Client: A tryptophan sits on the strands that form this site, in the C2 domain of mouse Double C2-like domain-containing protein gamma.

The target sequence is: ERGRILLSLCYSSERGGLLVGVLRCVHLAPMDANGYSDPFVRLFLHPSSGKKSKYKTSVRRKTLNPEFNEEFFYAGHREELAQKALLVSVWDYDLGTADDFIGGVQLSGRASGERLRHWRECLGHCDHRLELWH

The starting nanobody is: QLQLVESGGGLVQAGGSLRLSCTASGFGAWAGWFRQGPGKEREFVASIKKSSGRTYYADSVKGRFTISRDNAKNTLYLQMNSLKSEDTAVYYCATLLDDTDFFQFDPLYDYWGKGTRVTVSS

How do they meet?

Consultant: Every structure and outcome here is computed, with nothing measured at the bench. Numbering runs sequentially along each chain, not by an antibody scheme. That tryptophan, target W91, joins target F101 in contacting binder Y56 and F103. Binder F102, F105 and L108 gather around target L87, while binder E41, R54 and D101 form salt bridges.

Client: What does R54W do in the binder?

Consultant: It gives a predicted loss. Arginine touches target A98 and pairs with target D100, whereas tryptophan keeps only the A98 contact. The missing charge pair is a likely cause, though binder Y56 also loses target W91, and binder F102 loses target K54.

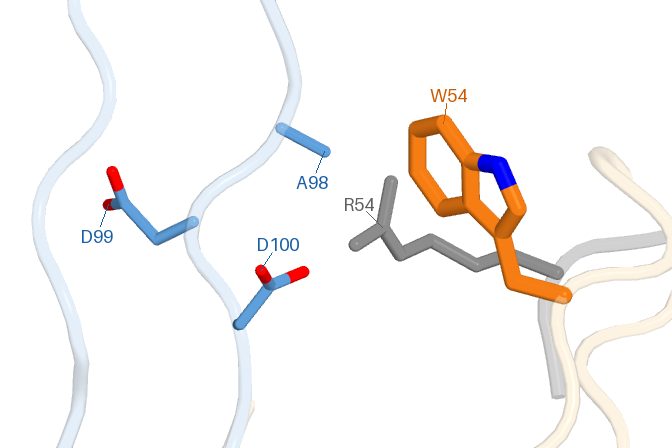
Binder R54W, with the old side chain gray, the new one orange, and target A98, D99 and D100 blue. These views use one predicted model apiece and draw its polar contacts as dashes; a bond that most other predictions lack is treated as absent in the text.

Client: And F102W?

Consultant: That candidate is far less likely to bind, by the model. The parent's phenylalanine nestles among target R42, L43, F44, K54, L87 and S89. With tryptophan the nanobody has no reliable placement, perhaps because the larger ring does not fit.

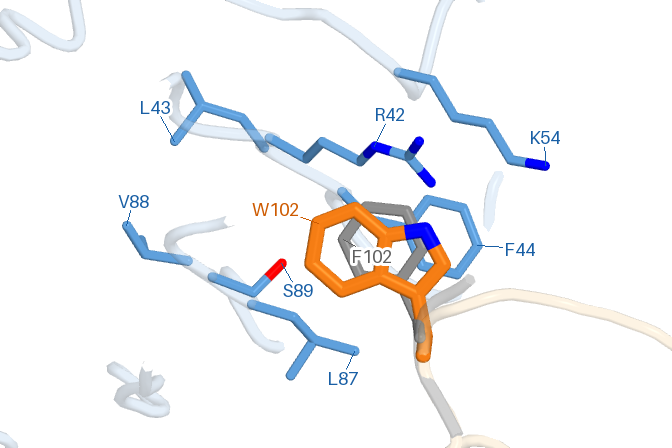
Binder F102W among target R42, L43, F44, K54, L87 and S89.

Client: How about D106M?

Consultant: A large predicted loss follows. The aspartate only grazes target Q106, yet methionine leaves the binding arrangement uncertain. The contacts do not explain this.

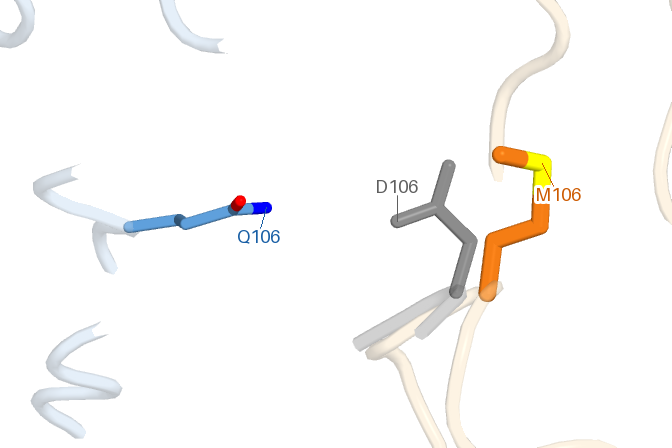
Binder D106M beside target Q106.

Client: What happens with Q104G?

Consultant: By the model, binding becomes much less likely. Glutamine hydrogen-bonds to target S89 and rests against target F101, while glycine yields no dependable complex. Removing the side chain may both cost packing and loosen the loop.

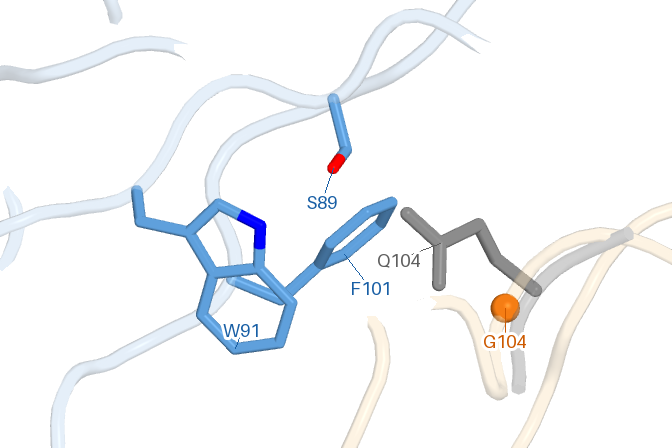
Binder Q104G with target S89, W91 and F101.

Client: Where does K50L rank?

Consultant: It is about level with the parent in the predictions. Neither lysine nor leucine makes lasting contact with the target, and the replacement is not kept.

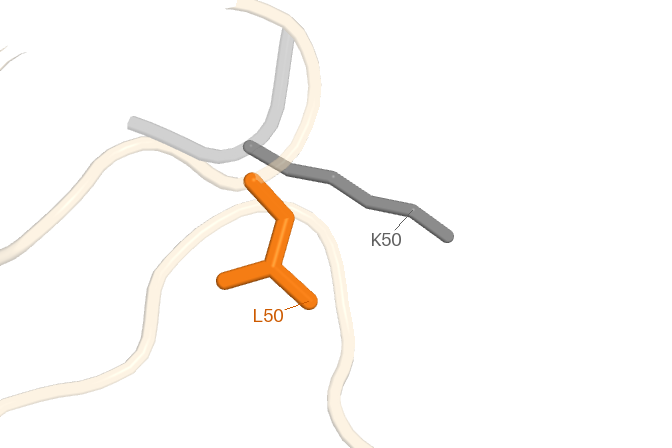
Binder K50L, with no target residue close enough to be drawn.

Client: What about F102L?

Consultant: The predicted loss is large. The phenylalanine's broad contact around target F44 and L87 gives way to an uncertain placement. Since smaller leucine and larger tryptophan both fare badly, this spot seems to need a flat ring of just that size.

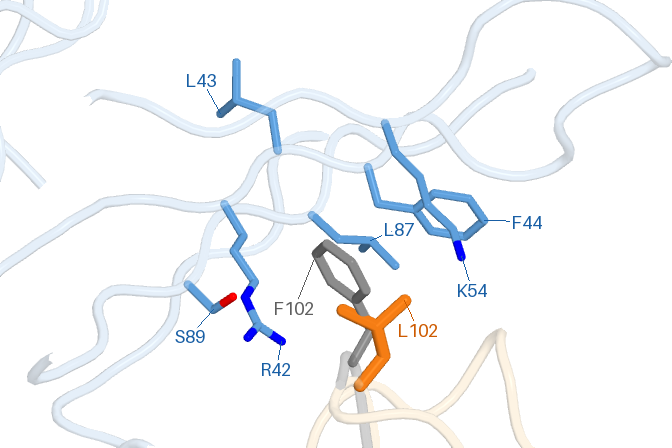
Binder F102L among target R42, L43, F44, K54, L87 and S89.

Client: And D101Y?

Consultant: It brings a predicted gain and becomes the parent. Aspartate forms a salt bridge with target R42. Tyrosine instead lies against target F40, R42, W91 and D99, hydrogen-bonds to R42 and D99, and makes backbone hydrogen bonds with target S89 and W91. Binder Y56 also gains a hydrogen bond to target D100. This wider engagement probably outweighs losing the salt bridge and some contacts of binder E41, R54 and Y56.

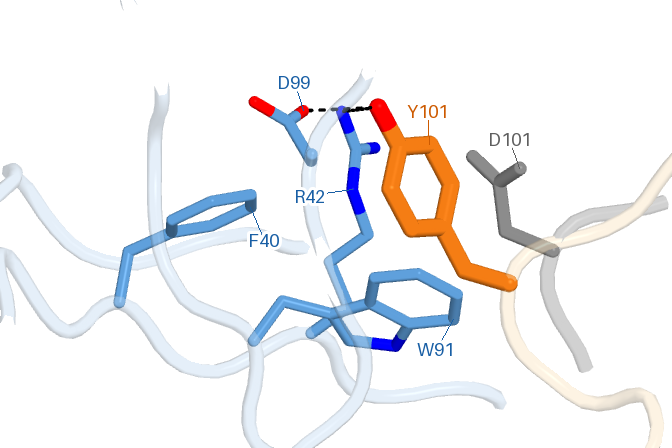
Binder D101Y with target F40, R42, W91 and D99.

Client: What if D98K and P107I come together?

Consultant: The candidate is more likely to bind, by the model, and both are carried forward. Proline hardly reaches target H46 and Q106, whereas isoleucine settles against target H46 and L87. Binder position 98 has no stable contact before or after. Elsewhere, binder Y56 loses its bond to target D100, and binder Y101 its packing against target D99. Better hydrophobic coverage is a plausible reason for the gain, but neither replacement is tested alone.

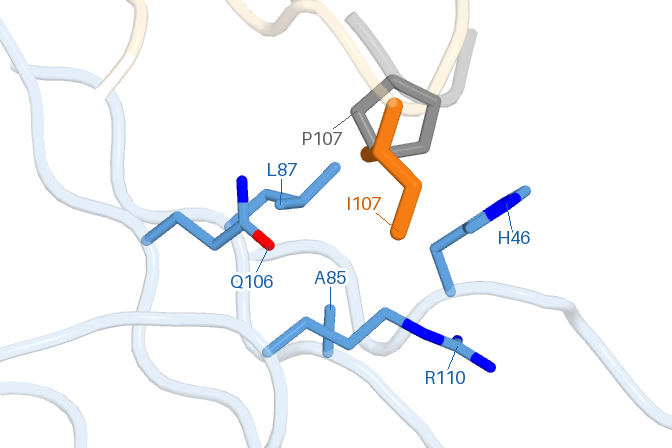
Binder P107I with target H46, A85, L87, Q106 and R110.

Client: How does Y101W with F103L fare?

Consultant: Predicted binding is essentially unchanged, so the parent stays. Tryptophan covers target R42 and W91 as tyrosine does. Leucine keeps target W91 but loses target F101, and binder Y56 gains a hydrogen bond to the backbone of target D99. Both replacements may be tolerated, or their effects may cancel.

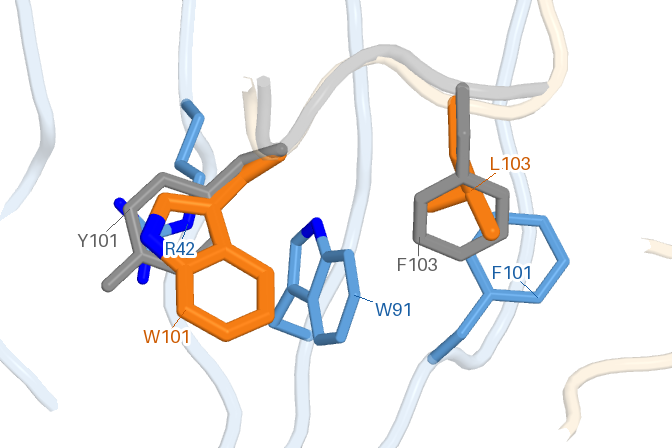
Binder Y101W and F103L with target R42, W91 and F101.

Client: And F102L with I107Y?

Consultant: Together they produce a large predicted loss. In the parent, both positions touch target L87, with binder I107 also against target H46; this candidate cannot be placed with confidence. F102L is already damaging alone in an earlier parent, so this says little about the tyrosine.

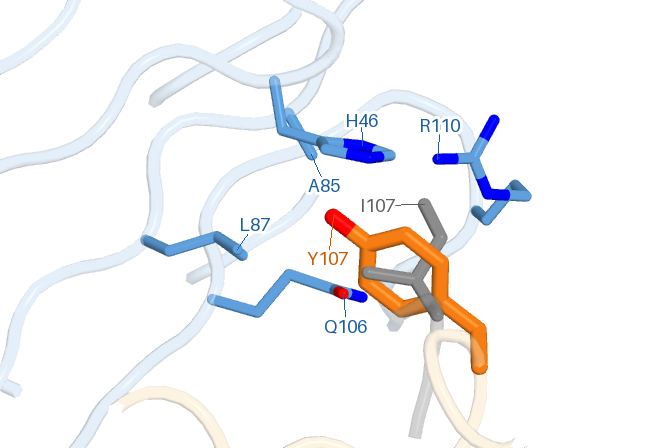
Binder I107Y with target H46, A85, L87, Q106 and R110.

Client: What does F105M do?

Consultant: It makes the nanobody less likely to bind, by the model. Phenylalanine spans target L87, V88, G104, V105 and Q106, and methionine loses V88 and Q106. A flexible chain probably covers these strands less fully than a ring.

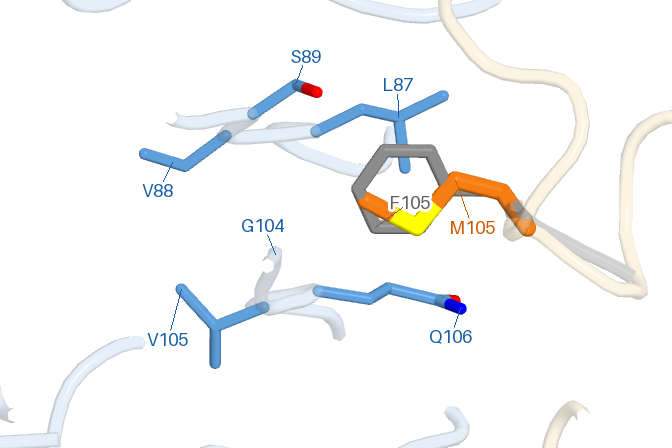
Binder F105M with target L87, V88, S89, G104, V105 and Q106.

Client: And F105P, at the same position?

Consultant: Here the predicted loss is large. The ring's contacts across those strands give way to no trustworthy arrangement. Proline lacks the reach of either phenylalanine or methionine, and its constrained backbone may distort the loop.

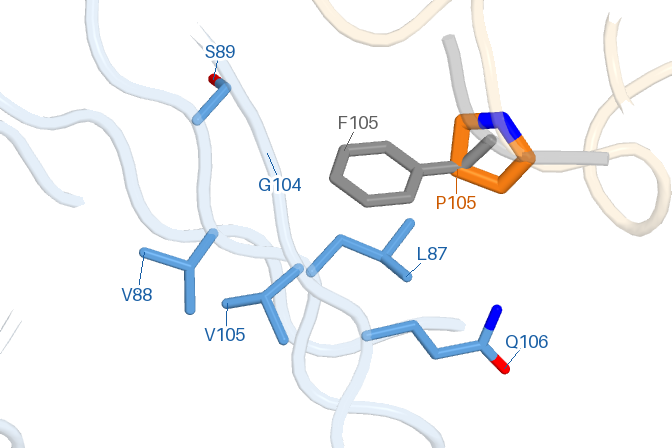
Binder F105P with target L87, V88, S89, G104, V105 and Q106.

Client: What comes of Q104A?

Consultant: A predicted gain, making this candidate the parent. Alanine gives up the hydrogen bond to target S89 but still touches target F101. Meanwhile binder F102 picks up target K54, and binder F105 picks up target S89. The bond thus appears dispensable. A methyl group may let its neighbours settle while keeping the packing and backbone restraint that glycine lacks.

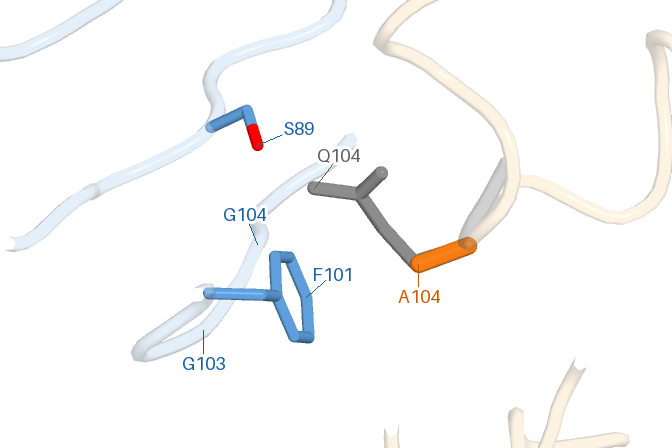
Binder Q104A with target S89, F101, G103 and G104.

Client: How about A104W?

Consultant: The model rates it far less likely to bind. Tryptophan still touches target F101, but binder F44 no longer does, and the two contacts gained with alanine disappear. The bulk probably pushes neighbouring side chains off the target.

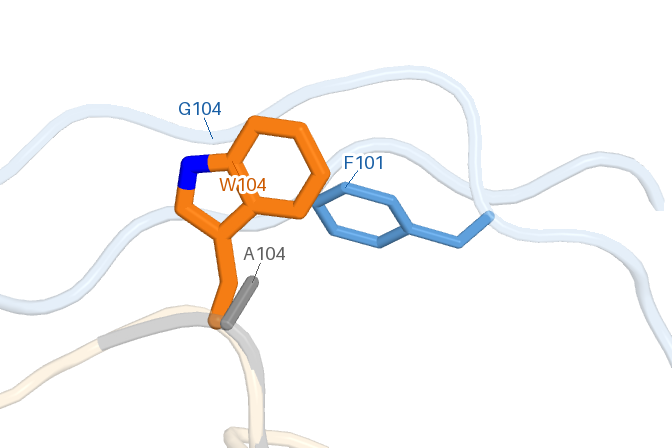
Binder A104W with target F101 and G104.

Client: And L108D?

Consultant: That is a predicted loss. Leucine lies against target F44, H46 and L87. Aspartate touches and hydrogen-bonds to H46 but leaves the other two, suggesting that a polar bond does not repay the lost hydrophobic packing.

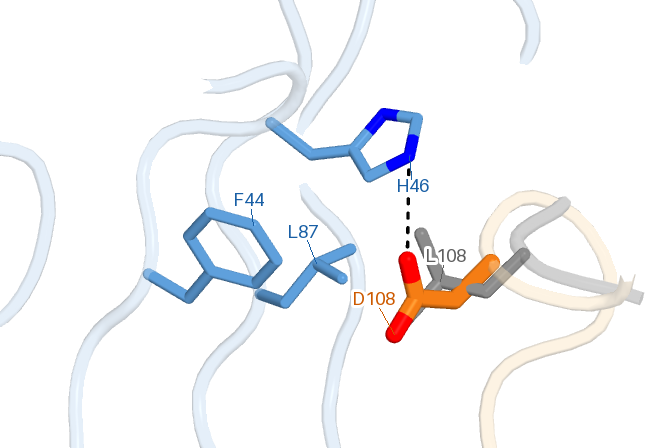
Binder L108D with target F44, H46 and L87.

Client: Which candidate is best overall?

Consultant: The one carrying D98K, D101Y, Q104A and P107I. It shows a large predicted gain over the start, and its interface is modelled with confidence.

Its sequence is: QLQLVESGGGLVQAGGSLRLSCTASGFGAWAGWFRQGPGKEREFVASIKKSSGRTYYADSVKGRFTISRDNAKNTLYLQMNSLKSEDTAVYYCATLLKDTYFFAFDILYDYWGKGTRVTVSS

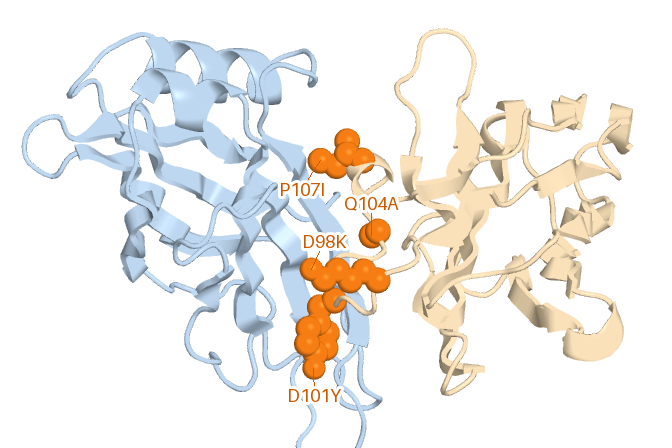
The whole final complex, with the target pale blue, the binder pale orange and the side chains that differ from the start as orange spheres.

Client: So what does this target want from a binder?

Consultant: The predictions favor a largely hydrophobic loop laid across its strands. Binder positions 102 and 105 do best with phenylalanine, both contacting target L87 and S89. Binder 101 suits an aromatic ring against target R42 and W91, while binder Y56 and F103 cover target W91 and F101. Alanine is preferred at binder 104 and leucine at 108. Isoleucine at binder 107 fits against target H46 and L87, though its support comes only together with D98K. Binder R54 is worth keeping opposite target D100; binder E41 pairs with target R115, but no candidate tests it.

On the binder, the predictions argue against resizing the ring at 102, methionine or proline at 105, glycine or tryptophan at 104, tryptophan at 54 and aspartate at 108. They also disfavor methionine at 106, even though the aspartate there scarcely meets the target.